Mutating a nanobody against PurS

The target is phosphoribosylformylglycinamidine synthase subunit PurS.

Target sequence: MATSVQISRETSGAGAKTRPGTLVGVSRVVVDVVLKPEISDPQGQAVLGALGRLGHDSIRSVRQGKHFVLEVDGTPDEAELKQIAETLLANPVIEDVELHLTTD

Starting nanobody, numbered sequentially along the chain: QVQLQESGGGLVQAGGSLRLSCAASGSTLSISIVGWYRQAPGKEREFVAAIDEDDQPYYADSVKGRFTISRDNAKNTVYLQMNSLKPEDTAVYYCAVNQRFGPGDVYWGQGTQVTVSS

Modelled complex:
């Protein structure tokens, strides 16, 4: 169906040694937006064509996406972030969204 | 309140063509992403094509090269030109709109039947 927001959570201590860009009292939220896998990506196809013309024949596909980094005061509100992602950052007719939250 | 009306479906022989229309009220399609989905009996609804507010078209791999999406902003209408139709294109075709800066919902029309005979 059309709804495709996924949430990934990462604790700050779980295998992560450095987290650049995180300020005291500010949470870092990453939002990745990609076309649904069944949709042909015209920007990816243009890049793939250029790679072929330049002799990079081992690359079989290219897909482009959007990467957003949000700095949020305090603890992020998941419902608010989902709404922001669905209404401003992505369009659910053609795109899937993954939110990456730091839980510590 | 967004309302969508699809038209242009019908019965056609394989290799034939049809043009679907999606007319909208309560939404300005020139500032929306407008898409077509289809659903065959017993299958999940699947993406066909979409056009964004910059007139960039998007196609499912299965229809690329055969289907063309376009928009007429003066008529607030989106079209799907379907050429080289195959029996596997048989489905109910639905228009879908997401209003930018709205509540995030996708609005759907009632659908139009396309039947491609072999």
């Amino acid at each position: 169906m059309a709804t495709s927001v996924q949430i990934s959570r990462e604790t700050s201590g779980a295998g992560a040694k450095t987290r650049p860009g995180t300020l005291v009292g500010v949470s870092r939220v990453v939002v990745d937006v990609v076309l649904k896998p069944e949709i042909s990506d015209p920007q990816g196809q243009a890049v793939l064509g250029a790679l072929g013309r330049l002799g990079h024949d081992s690359i079989r596909s290219v897909r482009q996406g959007k990467h957003f980094v949000l700095e949020v005061d305090g603890t992020p509100d998941e419902a608010e972030l989902k709404q922001i992602a669905e209404t401003l950052l992505a369009n659910p007719v053609i795109e899937d969204v993954e939110l990456h939250l730091t839980t510590d | 309140q967004v309302q969508l009306q699809e038209s242009g479906g019908g019965l056609v022989q394989a290799g034939g063509s049809l043009r679907l229309s999606c007319a909208a009220s309560g939404s300005t399609l020139s500032i929306s992403i407008v898409g077509w989905y289809r659903q065959a009996p017993g299958k999940e609804r699947e993406f066909v094509a979409a056009i964004d507010e910059d007139d960039q078209p998007y196609y499912a791999d299965s229809v690329k090269g055969r289907f063309t999406i376009s928009r007429d902003n003066a008529k607030n209408t989106v079209y799907l030109q379907m050429n080289s139709l195959k029996p596997e294109d048989t489905a109910v075709y639905y228009c879908a709109v997401n209003q930018r800066f709205g509540p995030g919902d996708v609005y759907w029309g009632q659908g139009t039947q396309v039947t491609v005979s072999s």

Every structure and outcome here is a computed prediction, with no experimental confirmation.

1. Is binding to the target enhanced by the G35R variant? No, predicted binding is greatly diminished. G35, in the binder's CDR1, only grazes target V93, and with arginine there the nanobody has no reliable modelled placement. A long, charged side chain probably cannot fit where glycine sits. The starting design remains the incumbent, the best so far and the basis for the next round.

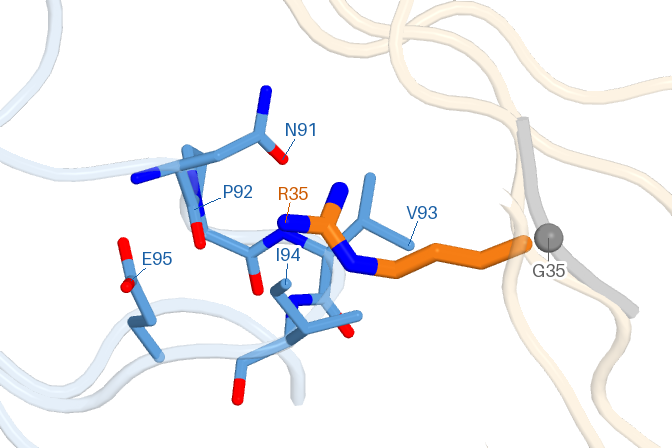
G35R overlaid on the earlier pose, with the old residue gray, the new one orange and target N91, P92, V93, I94 and E95 blue. In every panel, a dashed line is a polar contact in that particular model; the text goes by what most predictions agree on, which may be fewer bonds.

2. Does I33N improve complementarity at the interface? Yes, predicted binding improves. In CDR1, I33 rests against target N91, V93 and I94, whereas N33 concentrates on N91 and hydrogen-bonds to it. Binder N98 meanwhile loses its own bond and packing with N91. An amide partner at position 33 seems to suit this target asparagine better than a hydrocarbon does. I33N is carried forward.

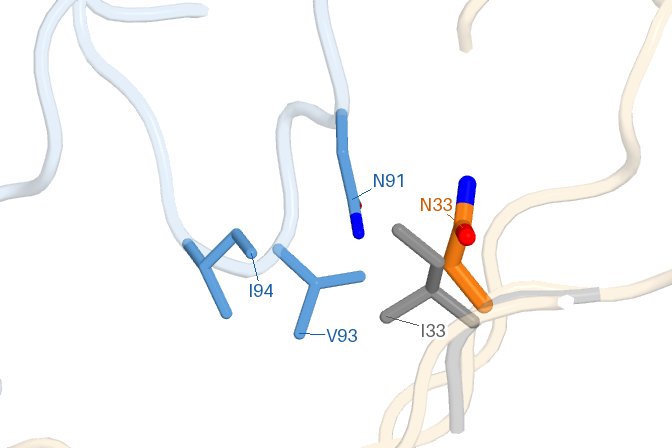
I33N beside target N91, V93 and I94.

3. Does N33I/Y59F/P103L weaken binding? Yes, it is predicted to. Restoring isoleucine trades the hydrogen bond to target N91 for contact with V93, which binder V106 also picks up. In CDR2, F59 keeps the backbone bond to target S40, and in CDR3, L103 skims target T87 much as proline does. Round 2 makes the reversal at position 33 the likely cause, though the other mutations may contribute. The incumbent stands.

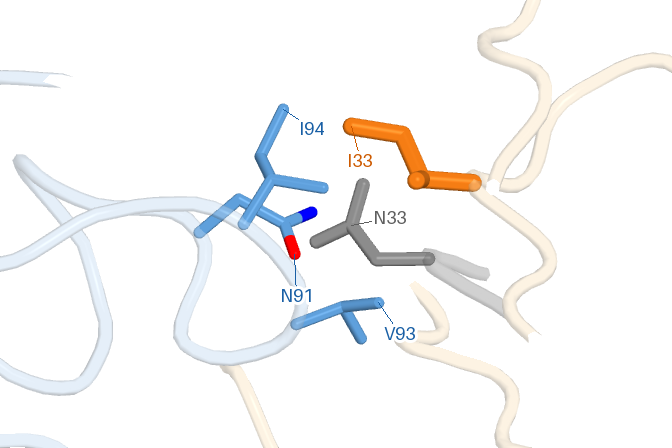
N33I with target N91, V93 and I94.

4. Does P57L/N98H strengthen the binder's hold on the target? Yes, modelled binding strengthens. Position 57 in CDR2 only brushes target P42, before and after. In CDR3, H98 preserves asparagine's contact with target P92 and adds a hydrogen bond to the backbone of T87. Histidine's longer reach may explain the gain, but neither mutation is tested alone. Both join I33N in the incumbent.

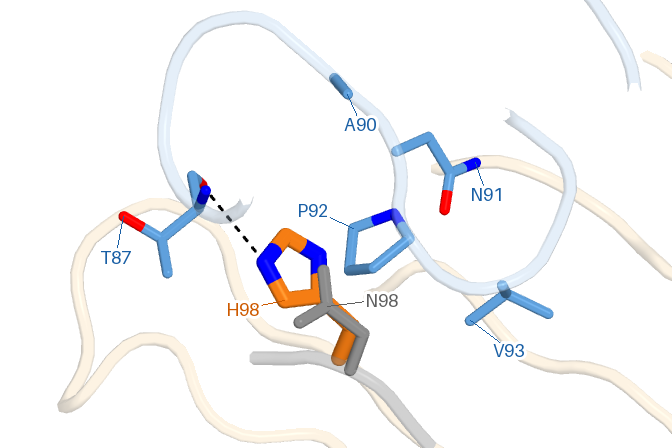
N98H among target T87, A90, N91, P92 and V93.

5. Is binding enhanced by D52R/Y58R? No, it is predicted to fall sharply. Both sites are in CDR2, where D52 hardly meets target N91 but Y58 lies against target L35, I39, P42 and I94. The variant yields no dependable complex. Replacing an aromatic ring with a charge on that nonpolar patch is a plausible cause, although this round cannot separate the mutations. Neither is kept.

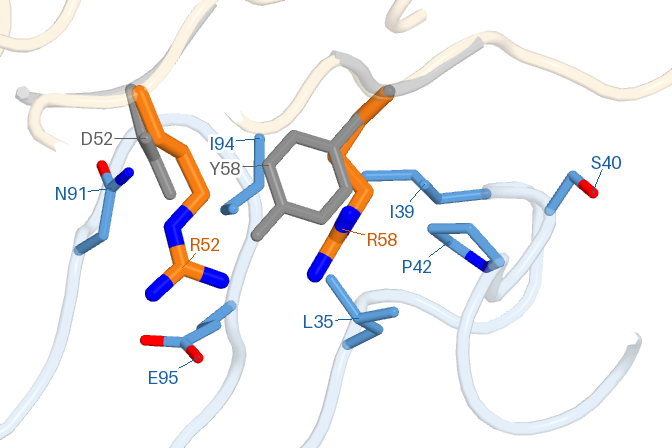
D52R/Y58R overlaid on the earlier pose, near target L35, I39, P42, N91 and I94.

6. Does Y58K/G104S improve the fit to the target? No, computed binding becomes far worse. Lysine removes the ring that covers target L35, I39, P42 and I94, while serine replaces a CDR3 glycine that just reaches target T87. No convincing arrangement emerges. Lysine's flexible, charged chain is probably a poor match for the hydrophobic patch, though G104S could share the blame. The incumbent is unchanged.

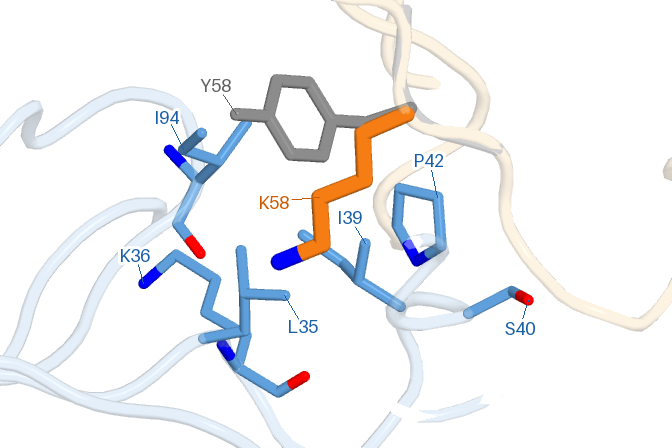
Y58K overlaid on the earlier pose, facing target L35, I39, P42 and I94.

7. Does H98M weaken binding? Yes, severely, according to the prediction. Binder H98 hydrogen-bonds to the backbone of target T87 and leans on P92, but with methionine the binding geometry becomes uncertain. Methionine's side chain cannot donate a hydrogen bond, as both histidine and the original asparagine can, which suggests that this site needs polar character. H98 stays.

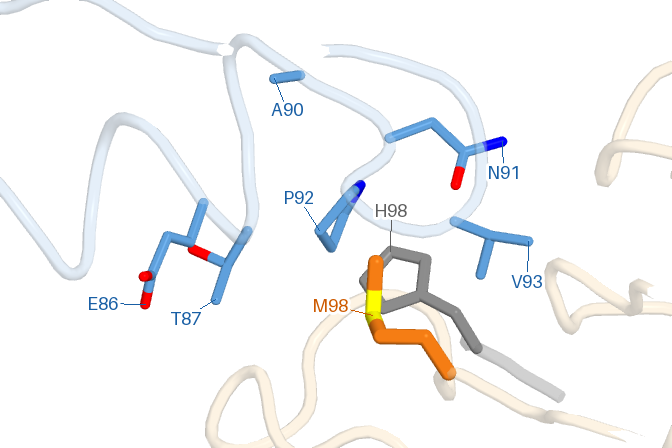
H98M with target E86, T87, A90, N91, P92 and V93.

8. Does Y59F/G104S strengthen the hold on the target? No, predicted binding stays roughly where it is. Binder position 59 bonds to target S40 backbone to backbone, so the bond survives the loss of the tyrosine hydroxyl. S104 sits more closely against target T87 than glycine does, with no evident benefit. Tolerance of G104S here points to Y58K as the trouble in round 6. Neither mutation is adopted.

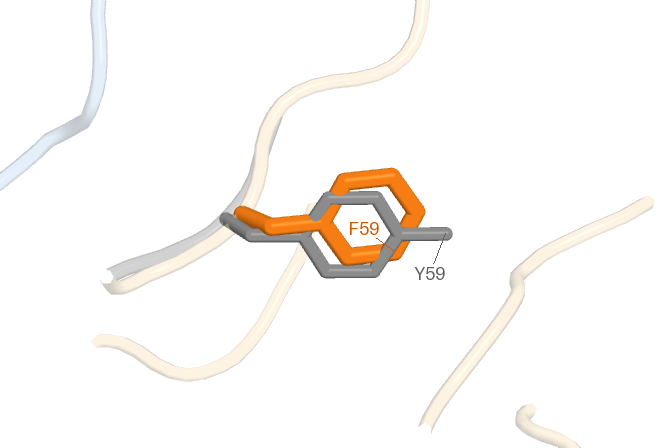
Y59F, with no target residue close enough to be drawn.

9. Is binding enhanced by Y58R alone? No, modelled binding is greatly diminished. With arginine in place of the ring that meets target L35, I39, P42 and I94, the nanobody cannot be placed with confidence. This mutation is therefore enough to produce a loss like that in round 5, leaving the effect of D52R unknown. The patch appears to favor a broad, uncharged surface, and the incumbent keeps Y58.

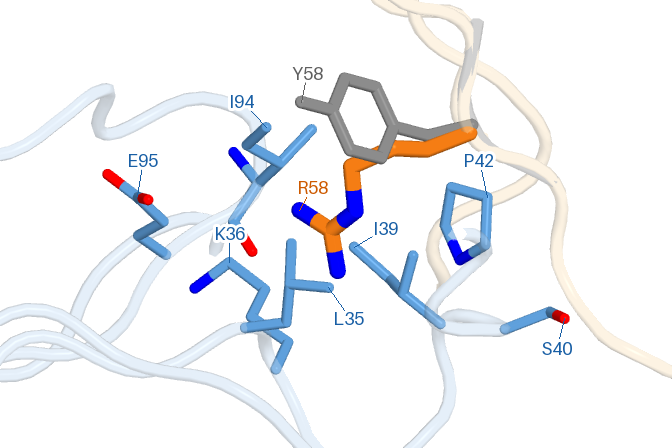
Y58R overlaid on the earlier pose, beside target L35, I39, P42 and I94.

10. Does V34L/Y58I/Y59N improve complementarity? No, predicted binding worsens drastically. In the incumbent, V34 of CDR1 grazes target V93, Y58 covers the nonpolar patch and Y59 bonds to the backbone of target S40. The variant has no trustworthy pose to compare. Isoleucine is nonpolar, so hydrophobicity without the ring's size and shape may be insufficient at position 58, but the accompanying mutations leave that unsettled. All are dropped.

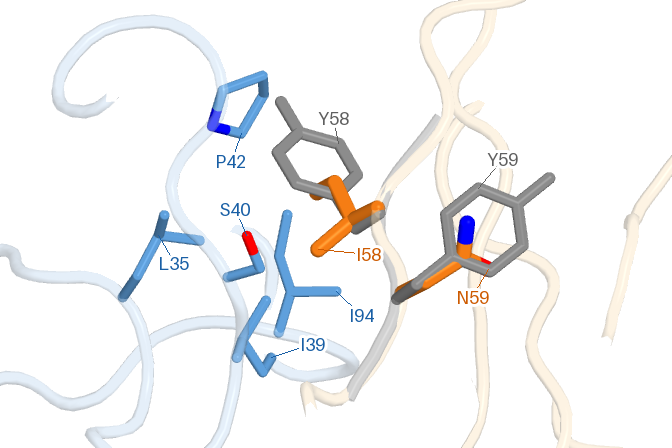
Y58I/Y59N overlaid on the earlier pose, with target L35, I39, S40, P42 and I94.

11. Does Y58R/Y59L/G104S weaken binding? Yes, a large loss is predicted, and no reliable complex forms in the model. The mutations affect the ring on the target's nonpolar patch, the residue bonded to target S40 and a glancing contact with target T87. Since Y58R alone does comparable harm, this round says little about Y59L or G104S except that they do not rescue it. The incumbent holds.

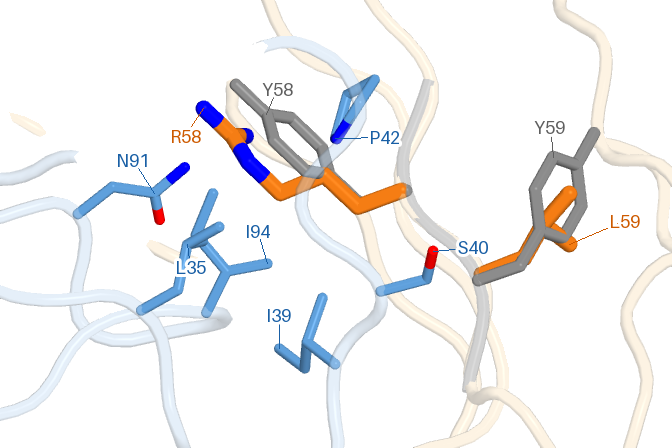
Y58R/Y59L overlaid on the earlier pose, near target L35, I39, S40, P42 and I94.

12. Does Y58S/Y59L strengthen the binder's grip? No, binding is expected to be much weaker, and the nanobody's placement is unresolved. Serine has a hydroxyl, as tyrosine does, but is probably too small to span target L35, I39, P42 and I94. Leucine could in principle keep the backbone bond to target S40, though its own effect is not isolated. Both tyrosines stay.

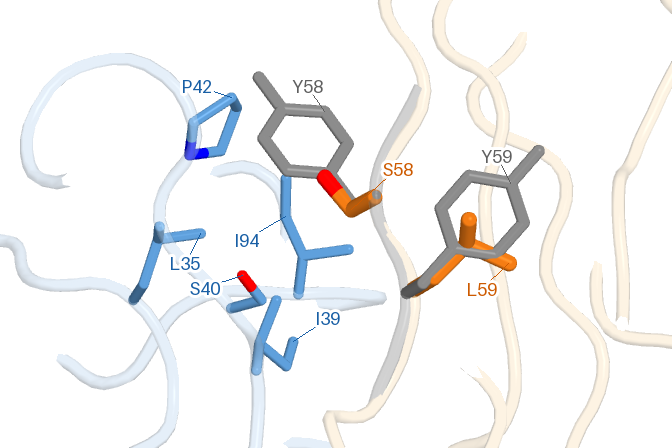
Y58S/Y59L overlaid on the earlier pose, against target L35, I39, S40, P42 and I94.

13. Is binding enhanced by the R100K variant? No, predicted binding is essentially unaltered. R100 in CDR3 hydrogen-bonds to the backbone of target L88, whereas K100 only brushes T87. The contacts do not explain why losing that bond costs so little, although lysine does preserve a long, positive side chain. The incumbent retains R100.

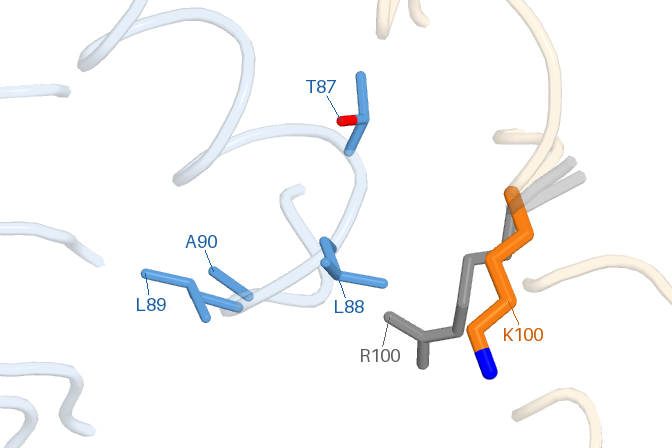
R100K beside target T87, L88, L89 and A90.

14. Does D52Q/H98V/R100Y improve the match at the interface? No, computed binding is far worse, with no credible docked arrangement. Binder D52 has little contact with target N91 to lose, but H98 and R100 bond to the target backbone at T87 and L88, respectively. Valine's side chain, like methionine's in round 7, cannot donate a hydrogen bond, making H98V a reasonable but unproven suspect. None is carried forward.

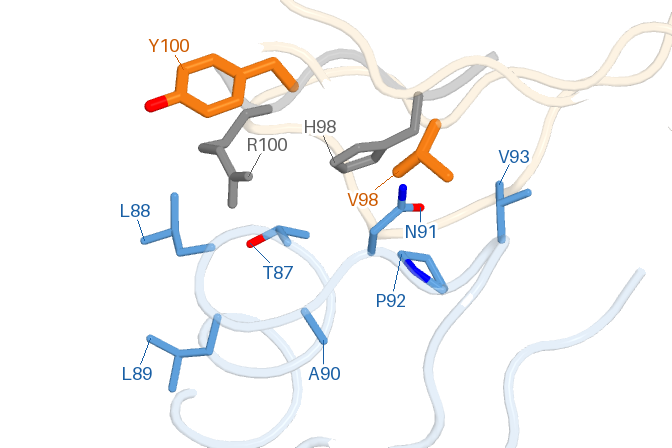
H98V/R100Y with the target stretch from T87 to V93.

15. Does Q56I/D105G/V106L weaken binding? No, it strengthens predicted binding. In CDR2, Q56 has no lasting target contact, while I56 settles against target P42 and Q43. In CDR3, G105 lightly touches target T87 where aspartate makes no steady contact, and L106 meets target P92 as valine does. Binder R100 gains a bond to the backbone of target A90, and binder Y59 loses its bond to target S40. Extra nonpolar contact at P42 may help, but no single mutation can be credited. All three enter the incumbent.

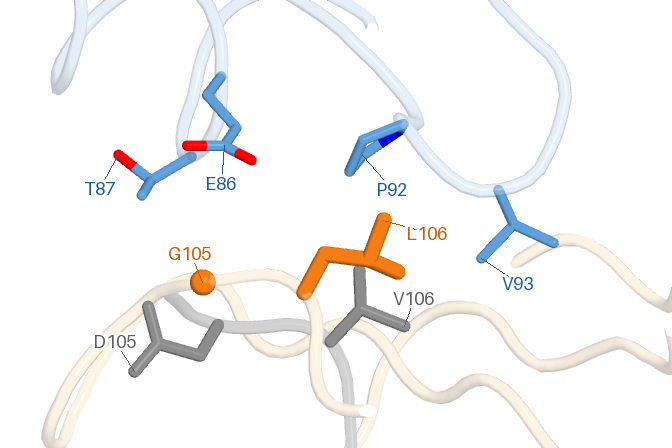
D105G/V106L near target E86, T87, P92 and V93.

16. Does N33H/G35M strengthen the hold on the target? No, modelled binding gets much weaker, and no well-defined complex results. Histidine replaces the asparagine that bonds to target N91, and methionine adds bulk beside target V93. Together with round 1, this suggests crowding at binder position 35, although N33H may also hurt. The incumbent stands.

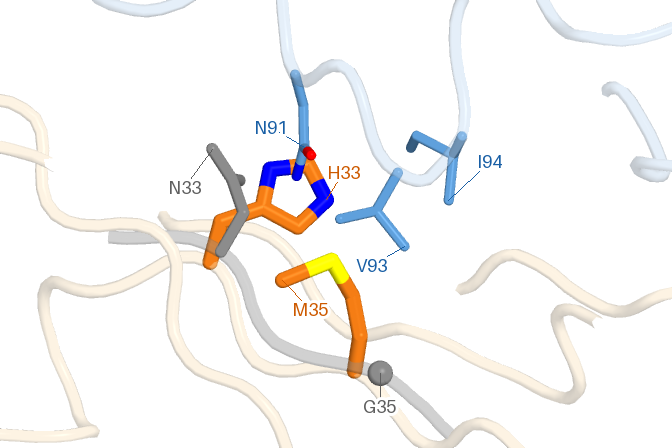
N33H/G35M with target N91, V93 and I94.

The best design carries I33N/Q56I/P57L/N98H/D105G/V106L. Its predicted binding is far better than that of the starting nanobody, and its interface is modelled with moderate confidence.

Final sequence: QVQLQESGGGLVQAGGSLRLSCAASGSTLSISNVGWYRQAPGKEREFVAAIDEDDILYYADSVKGRFTISRDNAKNTVYLQMNSLKPEDTAVYYCAVHQRFGPGGLYWGQGTQVTVSS

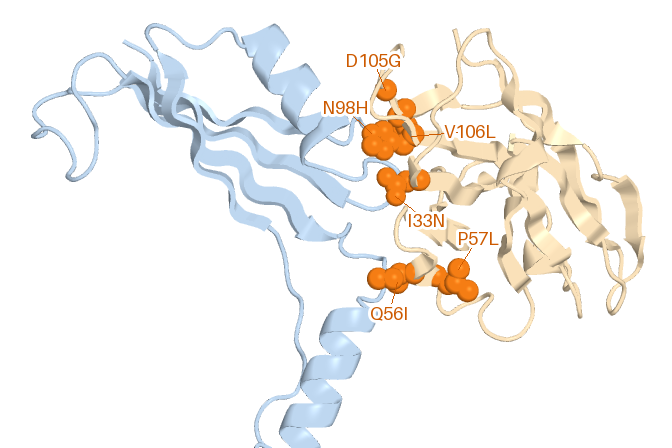
The whole final complex, with the target pale blue, the binder pale orange and side chains that differ from the start as orange spheres.

Against PurS, the predictions favor a binder that covers the nonpolar patch of target L35, I39, P42 and I94. Binder Y58 spans it, with framework F47 on I39 and I94, and I56 on P42 and neighboring Q43.

Along the target stretch from E86 to V93, they favor hydrogen-bonding side chains. Binder N33 pairs with target N91, while the target backbone bonds to binder H98 at E86 and T87, to R100 at T87, L88 and A90, and to Y37 at V93. Around these bonds, binder F101 meets target L88, L106 meets target P92, and framework R45 and W108 meet target M1. Binder Y37, R45, F47, F101 and W108 are never mutated, so their roles rest on modelled contacts alone.

The predictions tolerate R100K and Y59F/G104S. They favor keeping tyrosine at binder position 58, asparagine at 33, histidine at 98 and glycine at 35, and avoiding a positive charge or loss of the ring at 58, nonpolar replacements at 98 and bulk at 35.